Target, a DUF1871 domain-containing protein from Planctomycetia: MADLYEVVREAVHTKWDPIGIGESALELGEYDSYVSGLCNLLRSNPSEVEVFGYLWIVETDSLGLMGNRQATEQFAKWLRELVST

Starting binder, a nanobody (VHH): QVQLVESGGGLVQPGGSLRLSCAASRSLDSALMEGWYRQAPGKERESVASHLKGLETDYADSVKGRFTISRDNAKNTVYLQMNSLKPEDTAVYYCTTLLRFPYEMSWGQGTQVTVSS

The predicted pose of the binder on its target:
């Protein structure tokens, strides 16, 4: 993976997108402020629970959403698998 | 910007106990996560214990029942109580926190724990 930041940035906007912005999410960069911290966590060999927790805090605290636990858990699993290979 | 300083590491015999402390340079009232990681020589760093606000505490399978994370907000300190220590617990232990603003994880410098006869 040559550039973790770019892969994670794209995935957060296109695979996760908890607000549901759709195609404009990546262009708007809605979630950009969380990508660097998420990458630093992913590089630290985190548990899946820790990845989920970061995303859950962004979703429910920063973005003020009720949260979709199942979708966020699935995305956390995908992210952890991304950096494990 | 929080600075974390671990202490309490050392040499202990198998079956012994240690309590690690992680002092924070500012209030942990806004902390969303605290956790402990460890790294043994020649191994990848691994999560040992983590607590996220509003969720149950998570422990690595290898330490469940032996280790307990806790926090004393009055002292701005996170603790890791380690009981029934084994040689395989030998590692440098790091604490981490996530503060609400600016959603940045902070890490300490680490404290060495050595479990040996």
């Amino acid at each position: 993976m040559a550039d973790l930041y770019e892969v994670v940035r794209e995935a957060v906007h296109t695979k996760w997108d908890p607000i549901g912005i759709g195609e404009s999410a990546l262009e708007l960069g809605e979630y950009d402020s969380y990508v660097s911290g998420l990458c630093n966590l992913l590089r630290s060999n985190p548990s899946e629970v820790e990845v989920f927790g970061y995303l859950w805090i962004v979703e429910t605290d920063s973005l003020g959403l009720m949260g979709n636990r199942q979708a966020t858990e699935q995305f956390a699993k995908w992210l952890r698998e991304l950096v494990s290979t | 910007q929080v600075q974390l300083v671990e202490s309490g590491g050392g040499l202990v015999q198998p079956g012994g106990s240690l309590r690690l402390s992680c002092a924070a340079s500012r209030s942990l009232d806004s902390a969303l996560m605290e956790g402990w990681y460890r790294q043994a020589p020649g191994k990848e760093r691994e999560s040992v214990a983590s607590h996220l606000k509003g969720l149950e505490t998570d422990y690595a399978d290898s330490v469940k029942g032996r280790f307990t994370i806790s926090r004393d907000n009055a002292k701005n300190t996170v603790y890791l109580q380690m009981n029934s220590l084994k040689p395989e617990d030998t590692a440098v232990y790091y604490c981490t926190t996530l503060l609400r603003f600016p959603y940045e994880m902070s890490w300490g410098q680490g404290t060495q724990v050595t479990v040996s006869s």

The site is a mostly helical face of the target, where aromatic and aliphatic residues such as Y34, L41, V49, Y54, W56 and I57 lie among polar ones such as N40, S44, E50 and D61. The starting binder cannot be placed on the target with confidence. Residues are numbered sequentially along each chain, not by an antibody scheme. All structures and binding effects here are computed predictions, and none is a laboratory measurement.

## L55Q

Problem: If we swap in L55Q, does the binder hold onto the target any differently?

Solution: Not really; predicted binding is about the same. A polar amide replaces a hydrophobic side chain in CDR2, but neither version docks reliably, so there are no contacts to compare. The starting design stays.

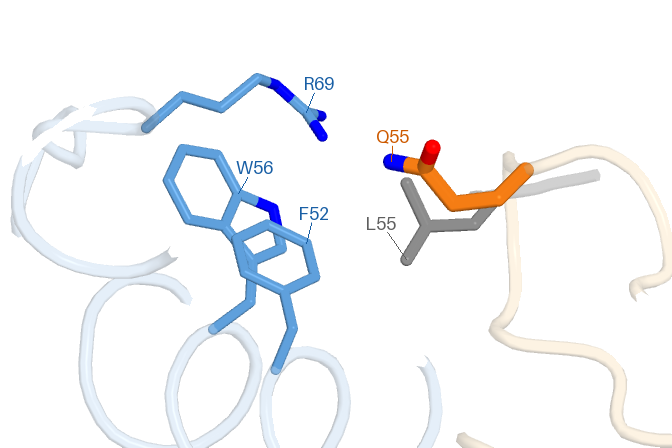
Binder mutation L55Q with target F52, W56 and R69, showing the old side chain in gray, the new one in orange and target residues in blue. Each close-up shows one of several predicted models, with close polar atoms joined by dashes; the text counts only contacts that most of the models share.

## L32I/L52I

Problem: How would binding shift if the binder took on L32I/L52I?

Solution: It is predicted to stay about level. A defined pose does emerge, with I32 in CDR1 against target I57, and I52 in CDR2 against target V49, G53 and I57. Isoleucine suits these nonpolar surfaces, but the contacts do not explain why no gain follows. Neither mutation is kept.

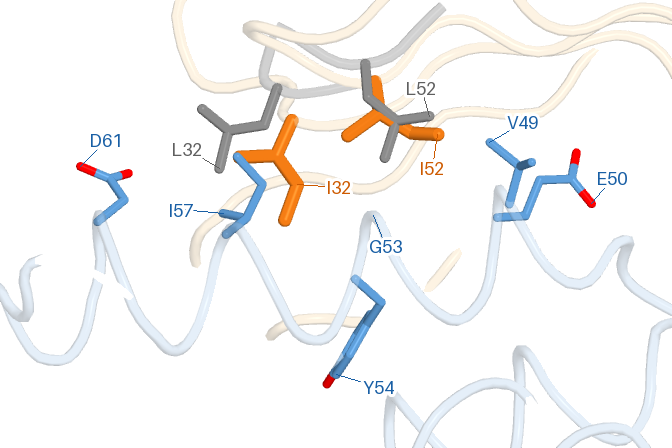
L32I/L52I with target V49, E50, G53, Y54, I57 and D61.

## L32I/D58K

Problem: Does L32I/D58K strengthen the binder's hold on the target?

Solution: No, predicted binding gets weaker. The mutant reshapes a CDR1 side chain and reverses a charge in CDR2. Without a trustworthy pose, the loss cannot be traced to a contact or to either mutation alone. The starting design remains the best so far.

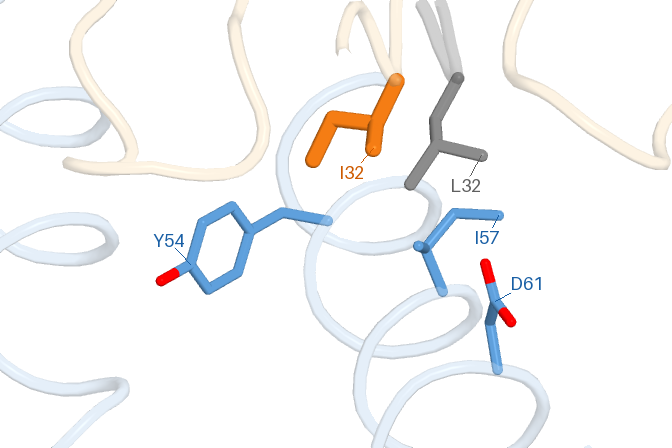
L32I with target Y54, I57 and D61.

## L52R

Problem: How, does L52R change binding?

Solution: It erodes predicted binding, and the placement remains uncertain. Isoleucine at this CDR2 position lay on a nonpolar patch in L32I/L52I, so a long, charged arginine may be a poor match. The mutation is dropped.

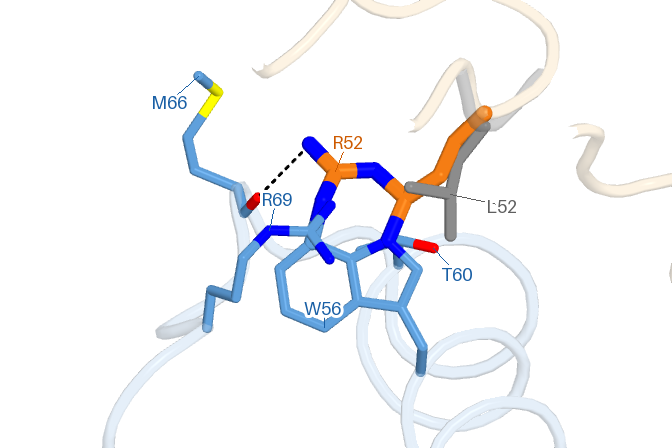
L52R with target W56, T60, M66 and R69, with the old binder laid onto the new pose.

## L52I/K53R

Problem: With L52I/K53R swapped in, does the binder hold on any differently?

Solution: Yes, it is predicted to hold on better. The binder now has a defined pose, with I52 again resting on target V49, G53 and I57. Target G53 has no side chain, which plausibly lets a branched hydrocarbon sit close to the helix. Binder R53, next along CDR2, finds no lasting partner. Neither mutation is tested alone, so the credit goes to the pair, and both enter the best design so far.

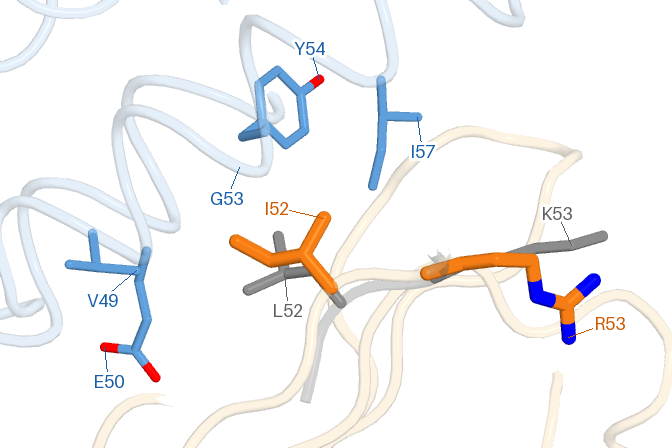
L52I/K53R with target V49, E50, G53, Y54 and I57.

## D58Y

Problem: What would happen to binding if the binder took on D58Y?

Solution: It is predicted to strengthen. In CDR2, D58 touches only target V49, whereas Y58 covers both V49 and target S47. An aromatic ring is probably a better neighbor for valine than a carboxylate is.

Elsewhere, binder S50 gains a hydrogen bond to target E50 and binder Y103 meets target Y34, while binder L32 leaves target D61 and binder I52 leaves target I57. D58Y is carried forward.

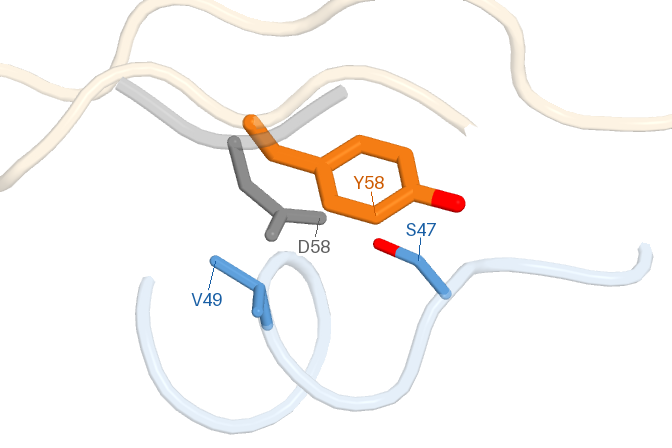
D58Y with target S47 and V49.

## E34L

Problem: Does E34L strengthen how the binder holds the target?

Solution: Yes, the modelled binding strengthens. Neither glutamate nor leucine at this CDR1 position makes steady contact with the target, but the neighboring binder M33 now packs against target Y54. Position 34 usually points into a nanobody's core, so leucine may support the loop better than a charged residue does. E34L joins the best design so far.

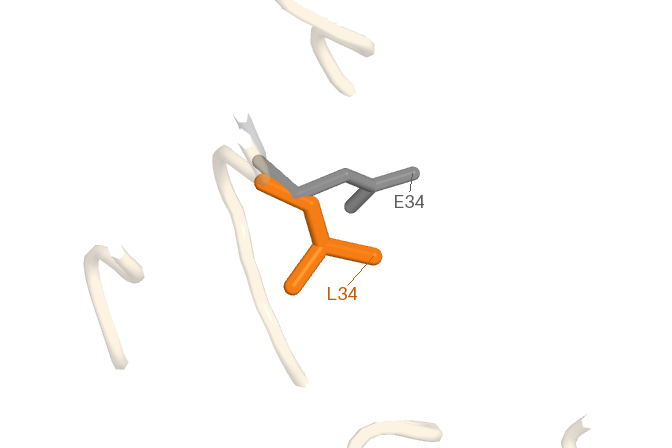
E34L, with no target residue near enough to be drawn.

## L98S

Problem: In brief, what does L98S do to binding?

Solution: It erodes predicted binding. L98 in CDR3 lies against target Y54, and the small, polar serine loses that contact. Binder M33 also comes away from target G53 and Y54, suggesting that leucine helps hold a hydrophobic cluster together.

Binder F101 picks up target Y54 and V58, and the salt bridge to target D61 passes from binder R100 to R53, but these changes evidently do not compensate. L98 stays.

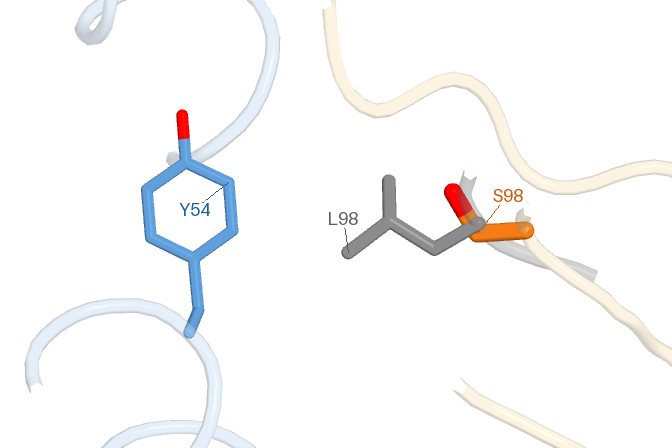
L98S with target Y54.

## P102R/E104G

Problem: If we swap in P102R/E104G, does the binder's grip change?

Solution: Yes, it is expected to hold on better. Both positions are in CDR3. Residue 102 has no stable target contact before or after. E104 grazes target S36, G37 and N40, and G104 only brushes N40.

The larger changes are elsewhere. Binder F101 takes over from Y103 on target Y34 and Y54, and binder R53 replaces R100 in the salt bridge to target D61. Removing a proline and adding a glycine may let the loop settle differently, though their separate effects are unknown. Both are kept.

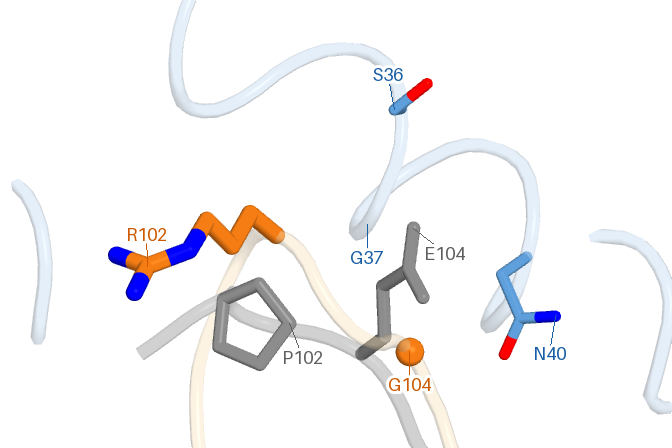
P102R/E104G with target S36, G37 and N40.

## F101P/Y103S

Problem: How would binding move if the binder took on F101P/Y103S?

Solution: It is predicted to stay about where it is. In CDR3, F101 packs on target Y34, Y54, I57 and V58. Proline keeps Y54 and V58 and adds a backbone hydrogen bond to Y54. Position 103 has no steady contact as tyrosine or serine.

Binder L32 gains target Y54, M33 gains target L41, and R102 hydrogen-bonds to target S33. Meanwhile, binder M33 and I52 leave target G53, and binder L55 leaves target W56. Gains and losses appear to cancel, and the best design so far is unchanged.

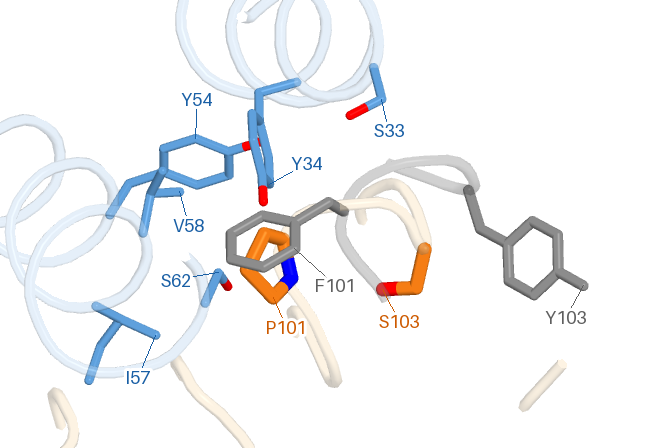
F101P/Y103S with target S33, Y34, Y54, I57, V58 and S62.

## L98M/F101P

Problem: Does L98M/F101P strengthen the binder's hold?

Solution: No, predicted binding stays roughly where it was. Methionine, flexible and hydrophobic, preserves leucine's contact with target Y54. P101 lacks phenylalanine's reach to target I57, but touches target Y34, Y54 and V58 and again makes the backbone hydrogen bond.

Binder L32, M33 and R53 gain target Y54, L41 and I57, respectively, while the binder's M33 loses target G53 and its L55 loses target W56. This looks like an even trade, and neither mutation is adopted.

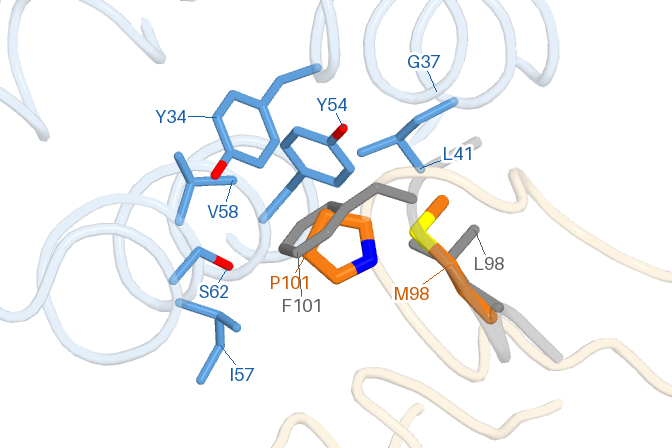
L98M/F101P with target Y34, G37, L41, Y54, I57, V58 and S62.

## L32I/Y103S

Problem: Put briefly, how does L32I/Y103S change binding?

Solution: It erodes the computed binding. Binder residue 32 packs on target I57 either way, and residue 103 still has no steady partner. Binder M33 even gains target L41, and binder R53 gains target I57, so the contacts do not account for the decline. The pair is set aside.

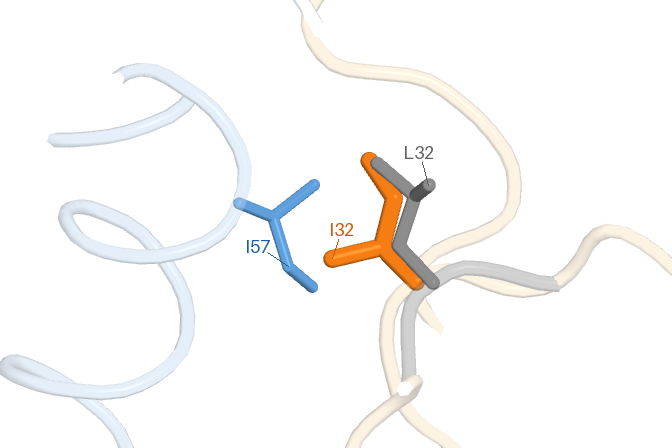
L32I with target I57.

## M33W/R53K

Problem: If we swap in M33W/R53K, does the binder hold on any differently?

Solution: Yes, it is predicted to lose much of its hold. M33 in CDR1 fits against target E50, G53 and Y54. Tryptophan keeps E50 and Y54 but trades G53 for target L41. In CDR2, K53 preserves the salt bridge to target D61.

Binder I52 moves from target V49 to I57, and binder Y58 gains target E50. Hydrogen bonds disappear between binder Y37 and target S44, and between the binder's M105 backbone and target N40. The bulky ring may push the interface out of register, although it is not tested apart from R53K. Neither is kept.

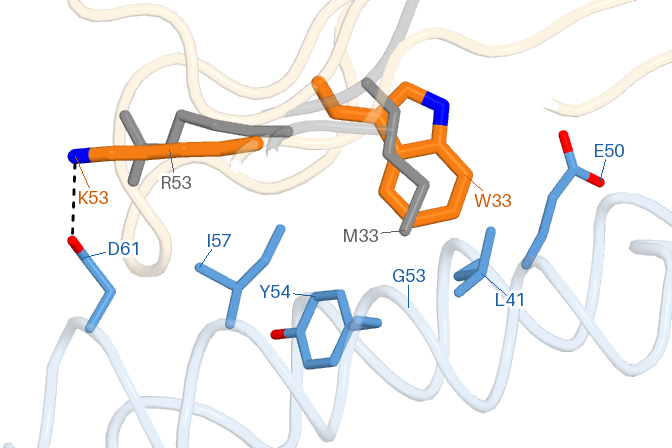
M33W/R53K with target L41, E50, G53, Y54, I57 and D61.

## R53E/L98F

Problem: How would binding shift with R53E/L98F?

Solution: It is predicted to weaken sharply. In place of a salt bridge, binder E53 puts a negative charge near the negative target D61. F98 keeps target Y54 and extends to target G37 and L41.

Binder M33 shifts from target G53 to L41, binder L55 leaves target W56, and the binder's M105 backbone loses its hydrogen bond to target N40. Repulsion and crowding could both contribute. The best design so far stands.

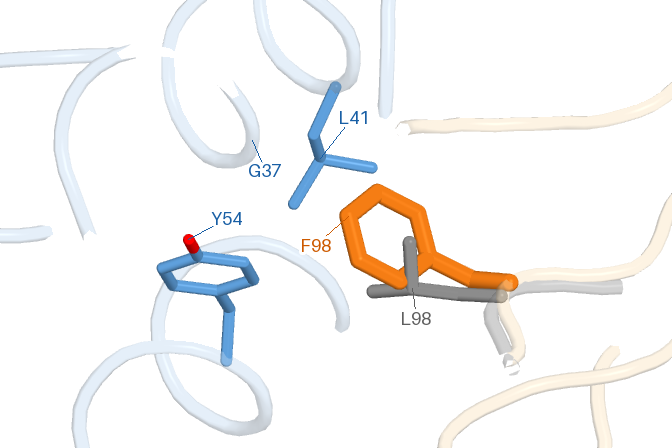
L98F with target G37, L41 and Y54.

## Y58V/L98W

Problem: Does Y58V/L98W strengthen how the binder holds the target?

Solution: No, predicted binding gets far weaker, and there is no longer a reliable pose. Valine may be too short to cover target S47 and V49 as Y58 does, and tryptophan may be too large for the space L98 fills beside target Y54. The two effects cannot be separated, and both mutations are dropped.

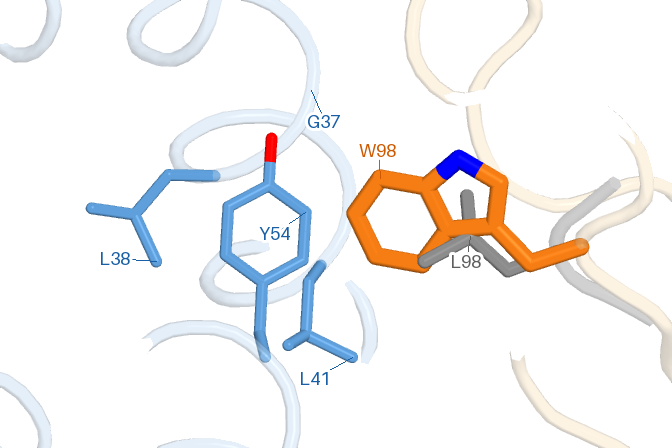
L98W with target G37, L38, L41 and Y54, with the mutant laid onto the earlier design's pose.

## S50K

Problem: How does S50K change binding?

Solution: It severely erodes predicted binding, and the binder can no longer be placed with confidence. S50 in CDR2 sits against target E50 and hydrogen-bonds to it. Lysine offers a complementary charge, but probably has no room where serine fits so closely. S50 stays.

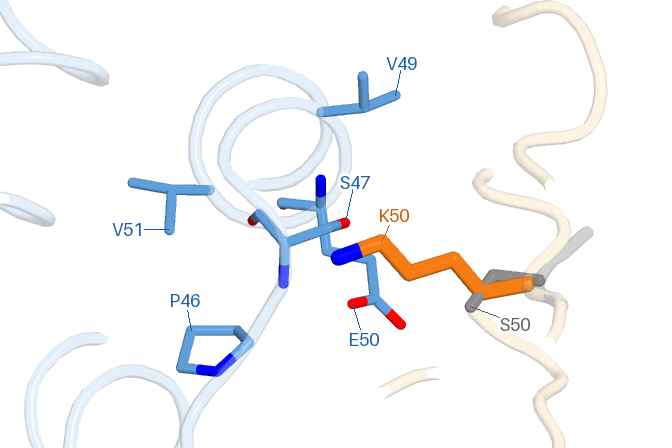
S50K with target P46, S47, V49, E50 and V51, with the mutant laid onto the earlier design's pose.

## What the target favors

The best design overall carries E34L/L52I/K53R/D58Y/P102R/E104G. It has a confidently modelled interface and is predicted to bind far better than the starting design.

Final binder: QVQLVESGGGLVQPGGSLRLSCAASRSLDSALMLGWYRQAPGKERESVASHIRGLETYYADSVKGRFTISRDNAKNTVYLQMNSLKPEDTAVYYCTTLLRFRYGMSWGQGTQVTVSS

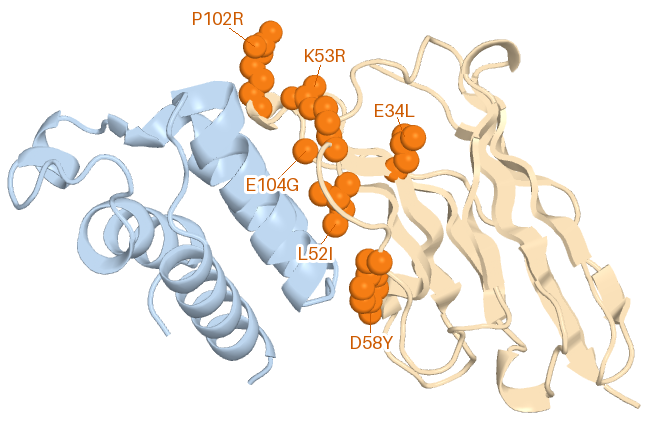
The final complex, with the target in pale blue, the binder in pale orange and side chains that differ from the start as orange spheres.

The predictions favor hydrophobic coverage around target Y54, supplied by binder M33, L98 and F101. Position 98 seems to need a medium-sized nonpolar side chain, and proline is tolerated at 101 in the pairs tried. Nearby, binder L32 covers target I57, binder I52 lies over target V49, E50 and G53, and binder L55 meets target F52 and W56. Tyrosine is favored over aspartate at binder position 58, beside target S47 and V49.

The target's acidic residues appear to want partners that fit. Target E50 takes hydrogen bonds from the small binder S50 and from framework Y37 and S47, while target D61 pairs with the positive binder R53. Along the edge, binder Y37 and W107 meet target S44, and binder R45 and M105 make backbone hydrogen bonds to target N45 and N40, respectively. With little or no direct contact, binder L34 and the R102/G104 pair are also favored, perhaps for shaping the loops.

The predictions argue against lysine at binder position 50, arginine at 52 and serine at 98. With less certainty, since they appear only in double mutants, they also disfavor large aromatics at 33 or 98, a negative charge at 53, and lysine or valine at 58.